# A nanobody against a RidA family protein

The starting design is a nanobody (VHH) that sets all three of its CDR loops against a RidA family protein from Bacteroidota, covering a helical surface and the loop beside it. All structures and binding outcomes described here come from calculation, with nothing measured experimentally.

Target sequence: MESTSNYENRIGFSRAVRVRDIIAVSGTAPLLPNGKTASPGDAYAQTLRCFEIMADAVKDVGGDIADTVRTRIYLRQREDWTDAARAHAEFFMDVKPACTFVVVKGFIQDEWLVETELDCIVSEHQALL

Starting nanobody: QVQLVESGGGSVQAGGSLRLSCVASGDTSKYNVMGWFRQAPGKEREGVAALSVYEGKTYYADSVKGRFTVSLDNAKNTVYLQMNSLKPEDTALYYCAAGYVPYFRVFRPERYKYWGQGTQVTVSA

Residues are numbered sequentially along each chain, without an antibody numbering scheme. In CDR1, S29 and K30 hold the target's loop at S39 and P40, while N32 hydrogen-bonds to target E52. In CDR2, Y54 lies against target L32, P33 and R49, and E55 forms a salt bridge with that arginine. CDR3 spreads Y100, P102, Y103 and F104 over a patch that includes target A45, L48 and F91, and R111 pairs with target E90.

## CDR3 and CDR2 on the target's helices

The first mutant, R111→E, reverses the charge of the CDR3 residue that forms a salt bridge with target E90. Compared with the starting design, it shows essentially no change in predicted affinity, and it is not kept. E111 now sits near a like charge, but binder R105 comes into contact with E90. Either that contact compensates or the original salt bridge contributes little.

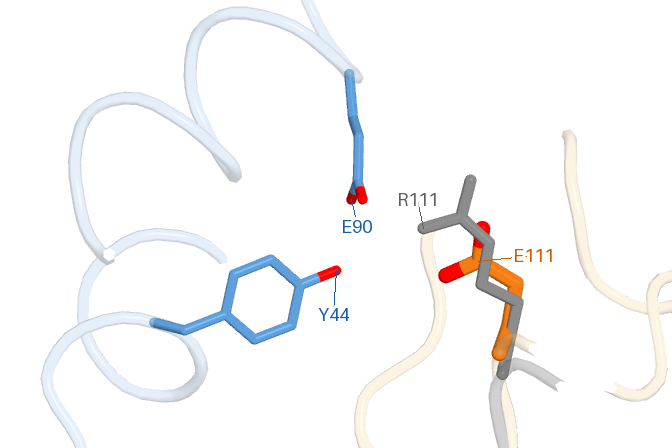
R111→E is shown with target Y44 and E90, with the old side chain in gray, the new one in orange and the target's residues in blue. In every panel, a dashed line is a polar contact in that particular model; the description keeps to bonds found in a majority of the models.

The change S52→T adds a methyl group to a CDR2 serine that only grazes target E52. It makes the predicted interaction weaker, so serine stays. The mutant has no reliable pose from which to read contacts, though a branched side chain may be too bulky for this spot.

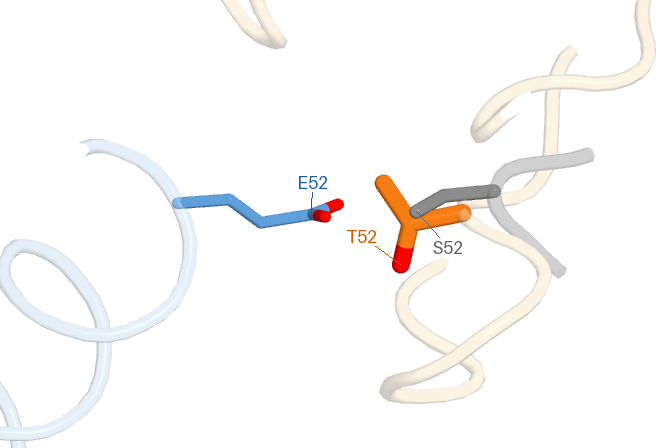
Binder change S52→T is shown beside target E52.

Y54→N replaces the CDR2 ring that rests against target L32, P33 and R49 with a short amide. Predicted binding is greatly reduced, and the change is dropped. The mutant cannot be placed on the target with confidence. Asparagine probably lacks the reach and flat surface needed to cover leucine, proline and the aliphatic part of arginine.

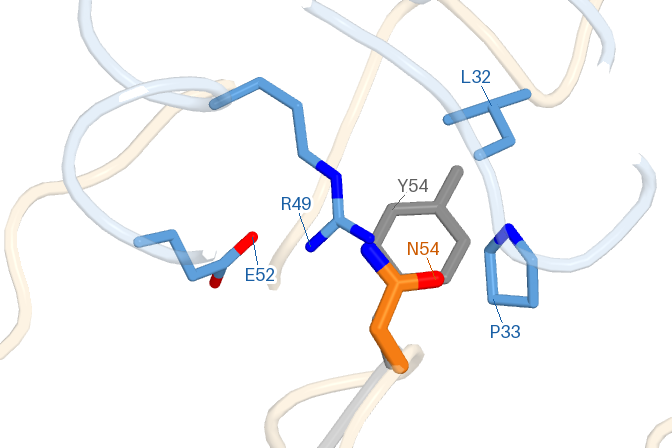
Y54→N is shown with target L32, P33, R49 and E52, with the mutant laid onto the earlier design's pose.

In CDR3, Y103→P alters a residue that leans on target F91. In predicted binding this mutant is greatly improved, and it becomes the best design so far. P103 still contacts F91, binder P102 gains contact with target E90, and binder F104 leaves both E90 and F91. Since the gain comes with a smaller side chain, loop shape is a likely cause: consecutive prolines restrict the backbone and may hold it in a conformation that fits the helix.

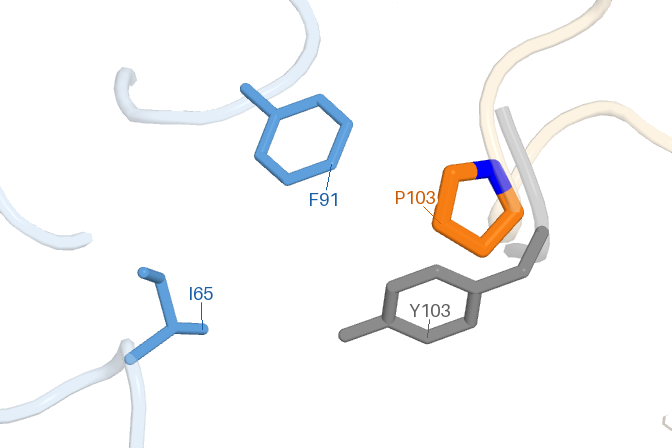
Y103→P is shown with target I65 and F91.

## The CDR1 edge and the middle of CDR3

K30→E reverses the charge of a CDR1 lysine that lies against target S39 and hydrogen-bonds to the backbone of P40. Relative to the best design so far, the change is predicted to be about neutral, and it is not carried forward. E30 only brushes S39, and binder E55 loses its salt bridge with target R49 and its contact with E52. The contacts do not explain why these losses cost so little.

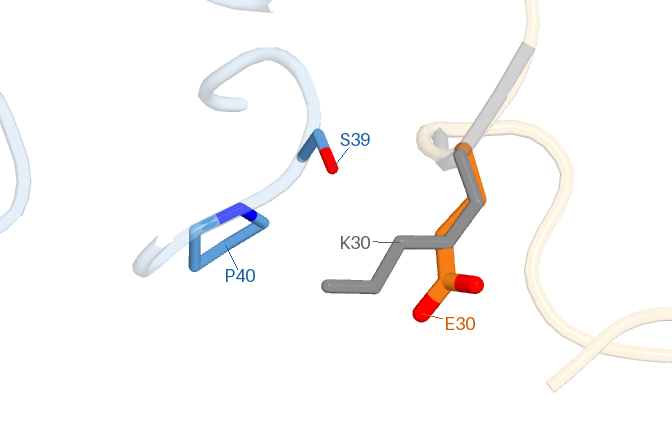
K30→E is shown with target S39 and P40.

P103→T exchanges the proline on target F91 for a small polar residue. Next to the best design so far, this mutant is predicted to bind far worse, so proline is retained. No dependable pose emerges. With both tyrosine and threonine faring worse than proline, small size alone seems insufficient, and the rigid, nonpolar ring probably matters.

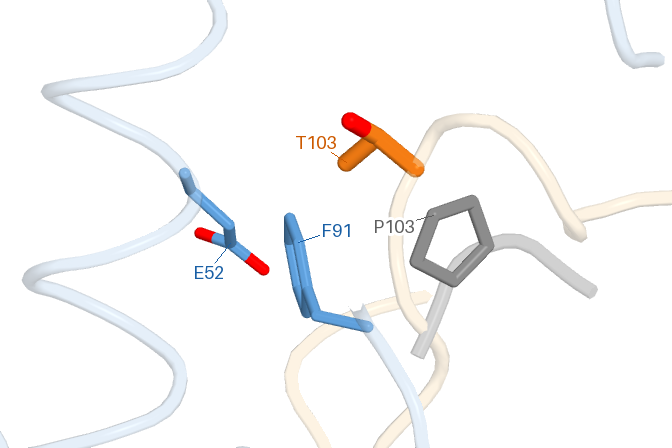
P103→T is shown with target E52 and F91.

Y100→L takes the aromatic ring from a CDR3 residue that, in the best design so far, contacts target S39 and A45. The mutant shows a large loss of predicted affinity and is set aside. L100 touches target Y44 and A45, and the whole binder shifts. Binder K57 gains a salt bridge with target D56, and P102 reaches F91. However, K30 loses its hold on S39 and P40, and the backbone-to-backbone bond from S29 to S39 gives way to a different hydrogen bond. Tyrosine appears to span the target's loop and helix in a way leucine cannot.

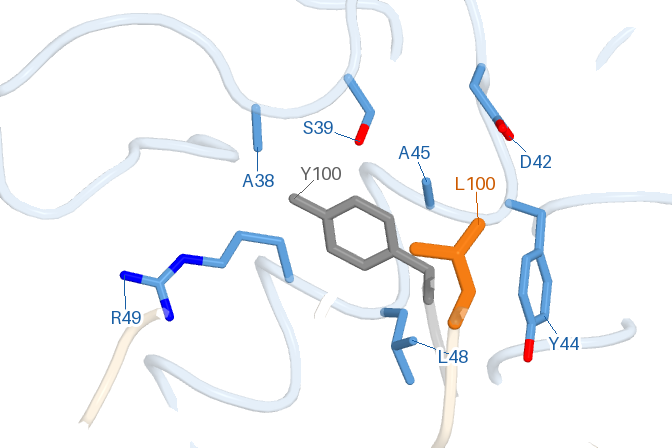
Y100→L is shown with target A38, S39, D42, Y44, A45, L48 and R49.

The double mutant S29→N + Y100→K alters both the CDR1 serine whose backbone bonds to that of target S39 and the tyrosine lying across S39 and A45. Together the changes make the predicted interaction much weaker, and neither is kept. The pose is too uncertain to interpret. A charged, flexible lysine is plausibly a poor substitute for a ring on this surface, but the effects of the two changes cannot be separated.

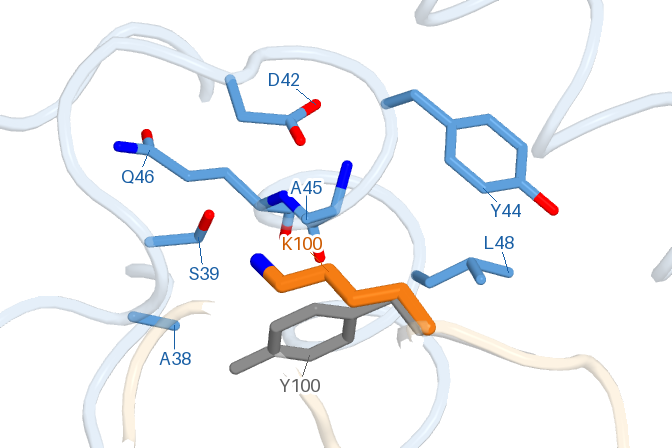
Y100→K is shown with target A38, S39, D42, Y44, A45, Q46 and L48, with the mutant laid onto the earlier design's pose.

## The CDR2 salt bridge and the CDR1 backbone

E55→D shortens the CDR2 acid that pairs with target R49, touches target E52 and lies near D56. Predicted binding falls sharply, and glutamate stays. There is no trustworthy pose for the mutant. The shorter side chain might miss R49 while leaving its charge near the target's acids. Yet K30→E lost this salt bridge at little cost, so a broken bridge is unlikely to be the whole explanation.

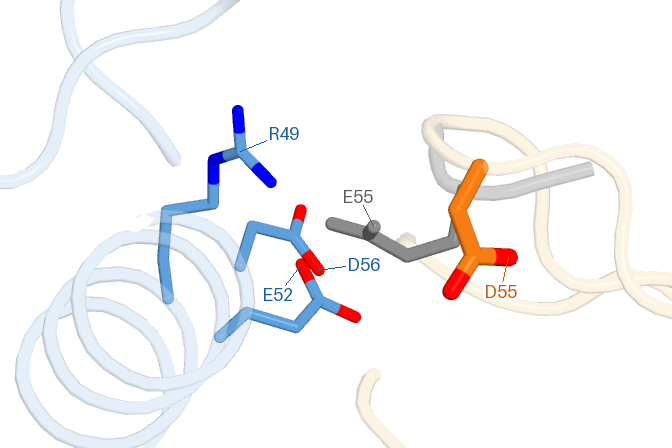
E55→D is shown with target R49, E52 and D56.

S29→Y + K30→F puts aromatic rings at both CDR1 positions that hydrogen-bond to the target's S39–P40 segment. The mutant's predicted binding is severely impaired, and the pair is discarded. No pose is well supported. Phenylalanine cannot donate a side-chain hydrogen bond as lysine does, and the rings may crowd a close backbone approach, but either change could be responsible.

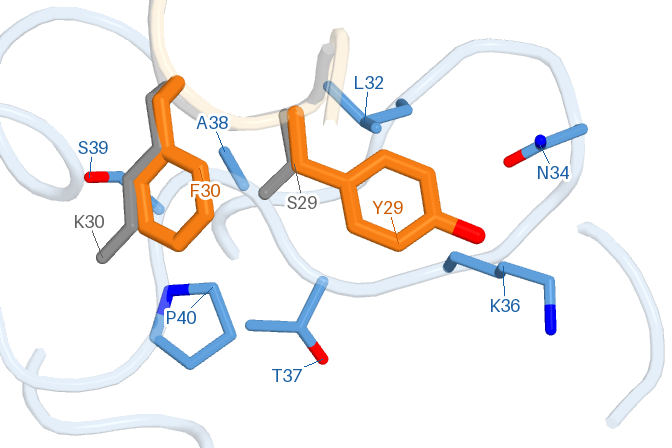
S29→Y + K30→F is shown with target L32, N34, K36, T37, A38, S39 and P40.

S29→G removes the side chain from the residue whose backbone pairs with target S39. It is predicted to be highly detrimental, so serine is retained. Again the binder's placement is uncertain. Glycine can make the same backbone bond in principle, which suggests that its flexibility, or the loss of the hydroxyl, unsettles the shape CDR1 needs to present that bond.

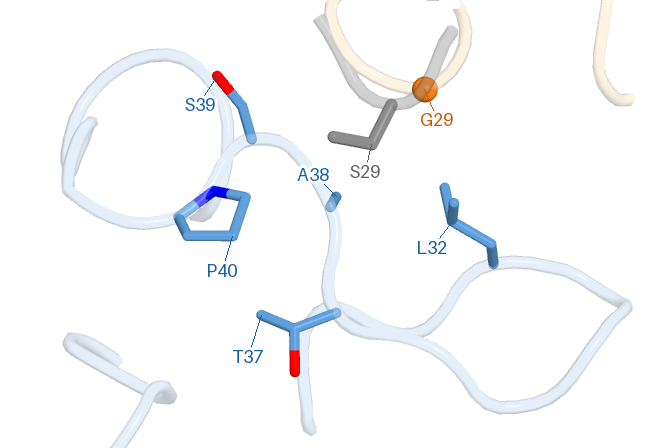
S29→G is shown with target L32, T37, A38, S39 and P40, with the mutant laid onto the earlier design's pose.

## CDR2 beside target R49 and E52

S52→N places an amide at the binder serine that makes only slight contact with target E52. Against the best design so far, the mutant is expected to bind worse, and it is not adopted. N52 does form a hydrogen bond to E52, so an added bond is no guarantee of a better design. Both threonine and asparagine are larger than serine, and limited room is a reasonable inference.

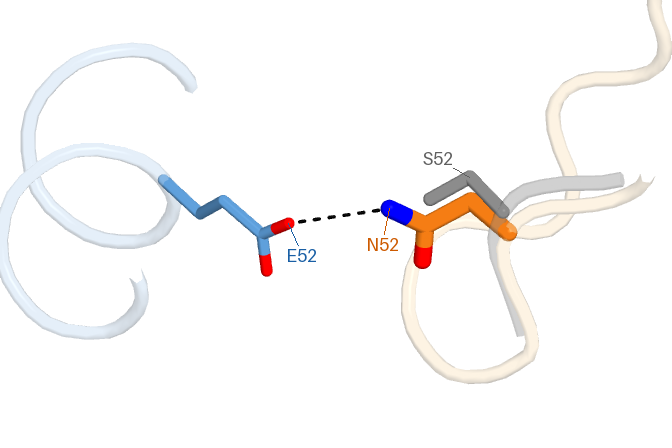
Binder change S52→N is shown beside target E52.

Y54→W enlarges the ring that covers target L32, P33 and R49. The mutant shows a loss of predicted affinity, and tyrosine stays. W54 keeps L32 and R49, leaves P33 and reaches A38 and L48 as the binder shifts. Binder Y100 gains target Y44 and P102 gains F91, but CDR1 suffers as it did with Y100→L: K30 lets go of the loop, and S29 trades its backbone pairing for another hydrogen bond. Tryptophan does less harm than asparagine, suggesting that the site favors a ring but that a larger one displaces the binder.

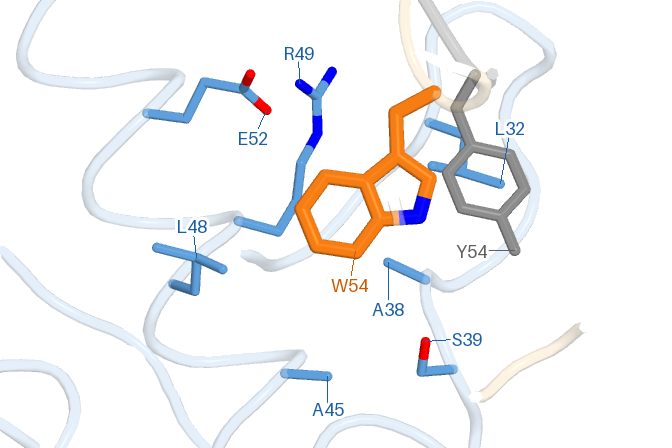
Y54→W is shown with target L32, A38, S39, A45, L48, R49 and E52, with the old binder laid onto the new pose.

## Around target S39 and E90

K30→R keeps the positive charge on the CDR1 residue that touches target S39 and bonds to the P40 backbone. It makes the predicted interaction stronger and gives a new best design so far. R30 preserves those contacts, adds a hydrogen bond to S39 and also rests against P40. Because glutamate was tolerated here, the gain probably owes more to the reach and hydrogen-bond donors of the guanidinium group than to charge alone.

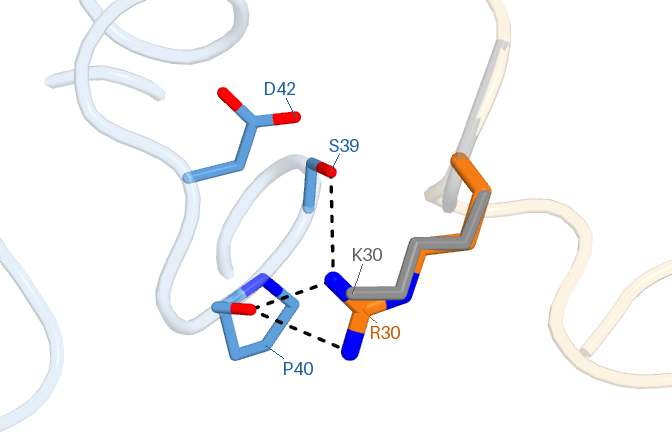
K30→R is shown with target S39, P40 and D42.

F104→M + R111→K changes a CDR3 phenylalanine that no longer has a steady target contact, along with the arginine paired with target E90. Predicted binding improves, and both changes are carried forward. M104 just grazes target D94. K111 keeps the E90 salt bridge and adds a hydrogen bond to target Y44, despite lying near positively charged R86. That bond may help, but neither change is tested alone, so the credit belongs to the pair.

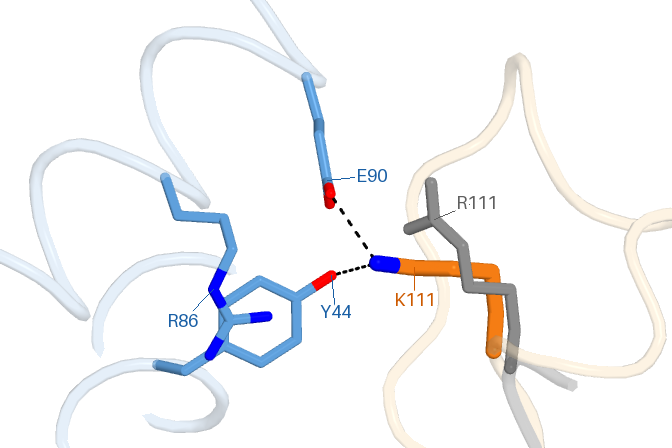
R111→K is shown with target Y44, R86 and E90.

## What this target wants from a binder

The best design overall carries K30→R + Y103→P + F104→M + R111→K. It has a confidently modelled interface and is predicted to bind far better than the starting design.

Final nanobody: QVQLVESGGGSVQAGGSLRLSCVASGDTSRYNVMGWFRQAPGKEREGVAALSVYEGKTYYADSVKGRFTVSLDNAKNTVYLQMNSLKPEDTALYYCAAGYVPPMRVFRPEKYKYWGQGTQVTVSA

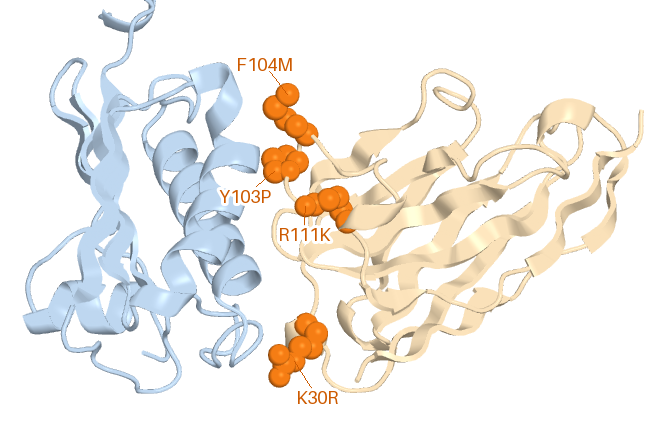
The whole final complex is shown with the target in pale blue, the binder in pale orange and the side chains that differ from the start as orange spheres.

The predictions favor a close hold on the target's S39–P40 loop, with serine at binder position 29 for backbone pairing and arginine at 30 for hydrogen bonding. They favor tyrosine at binder positions 54 and 100, where the rings span the target's loop and helix. In CDR2 they prefer a small serine at 52 and the full length of glutamate at 55, facing target R49. In CDR3 they favor proline at 103 against target F91, next to binder P102 on L48 and E90. Lysine at 111 is favored together with methionine at 104, although the tolerance of glutamate at 111 suggests that its charge is secondary.

The predictions argue against glycine at binder position 29, paired aromatics at 29 and 30, larger residues at 52, aspartate at 55 and giving up the rings at 54, 100 or 103. They also disfavor changes, such as tryptophan at 54, that gain contacts on the helices while loosening CDR1's hold on the target's loop.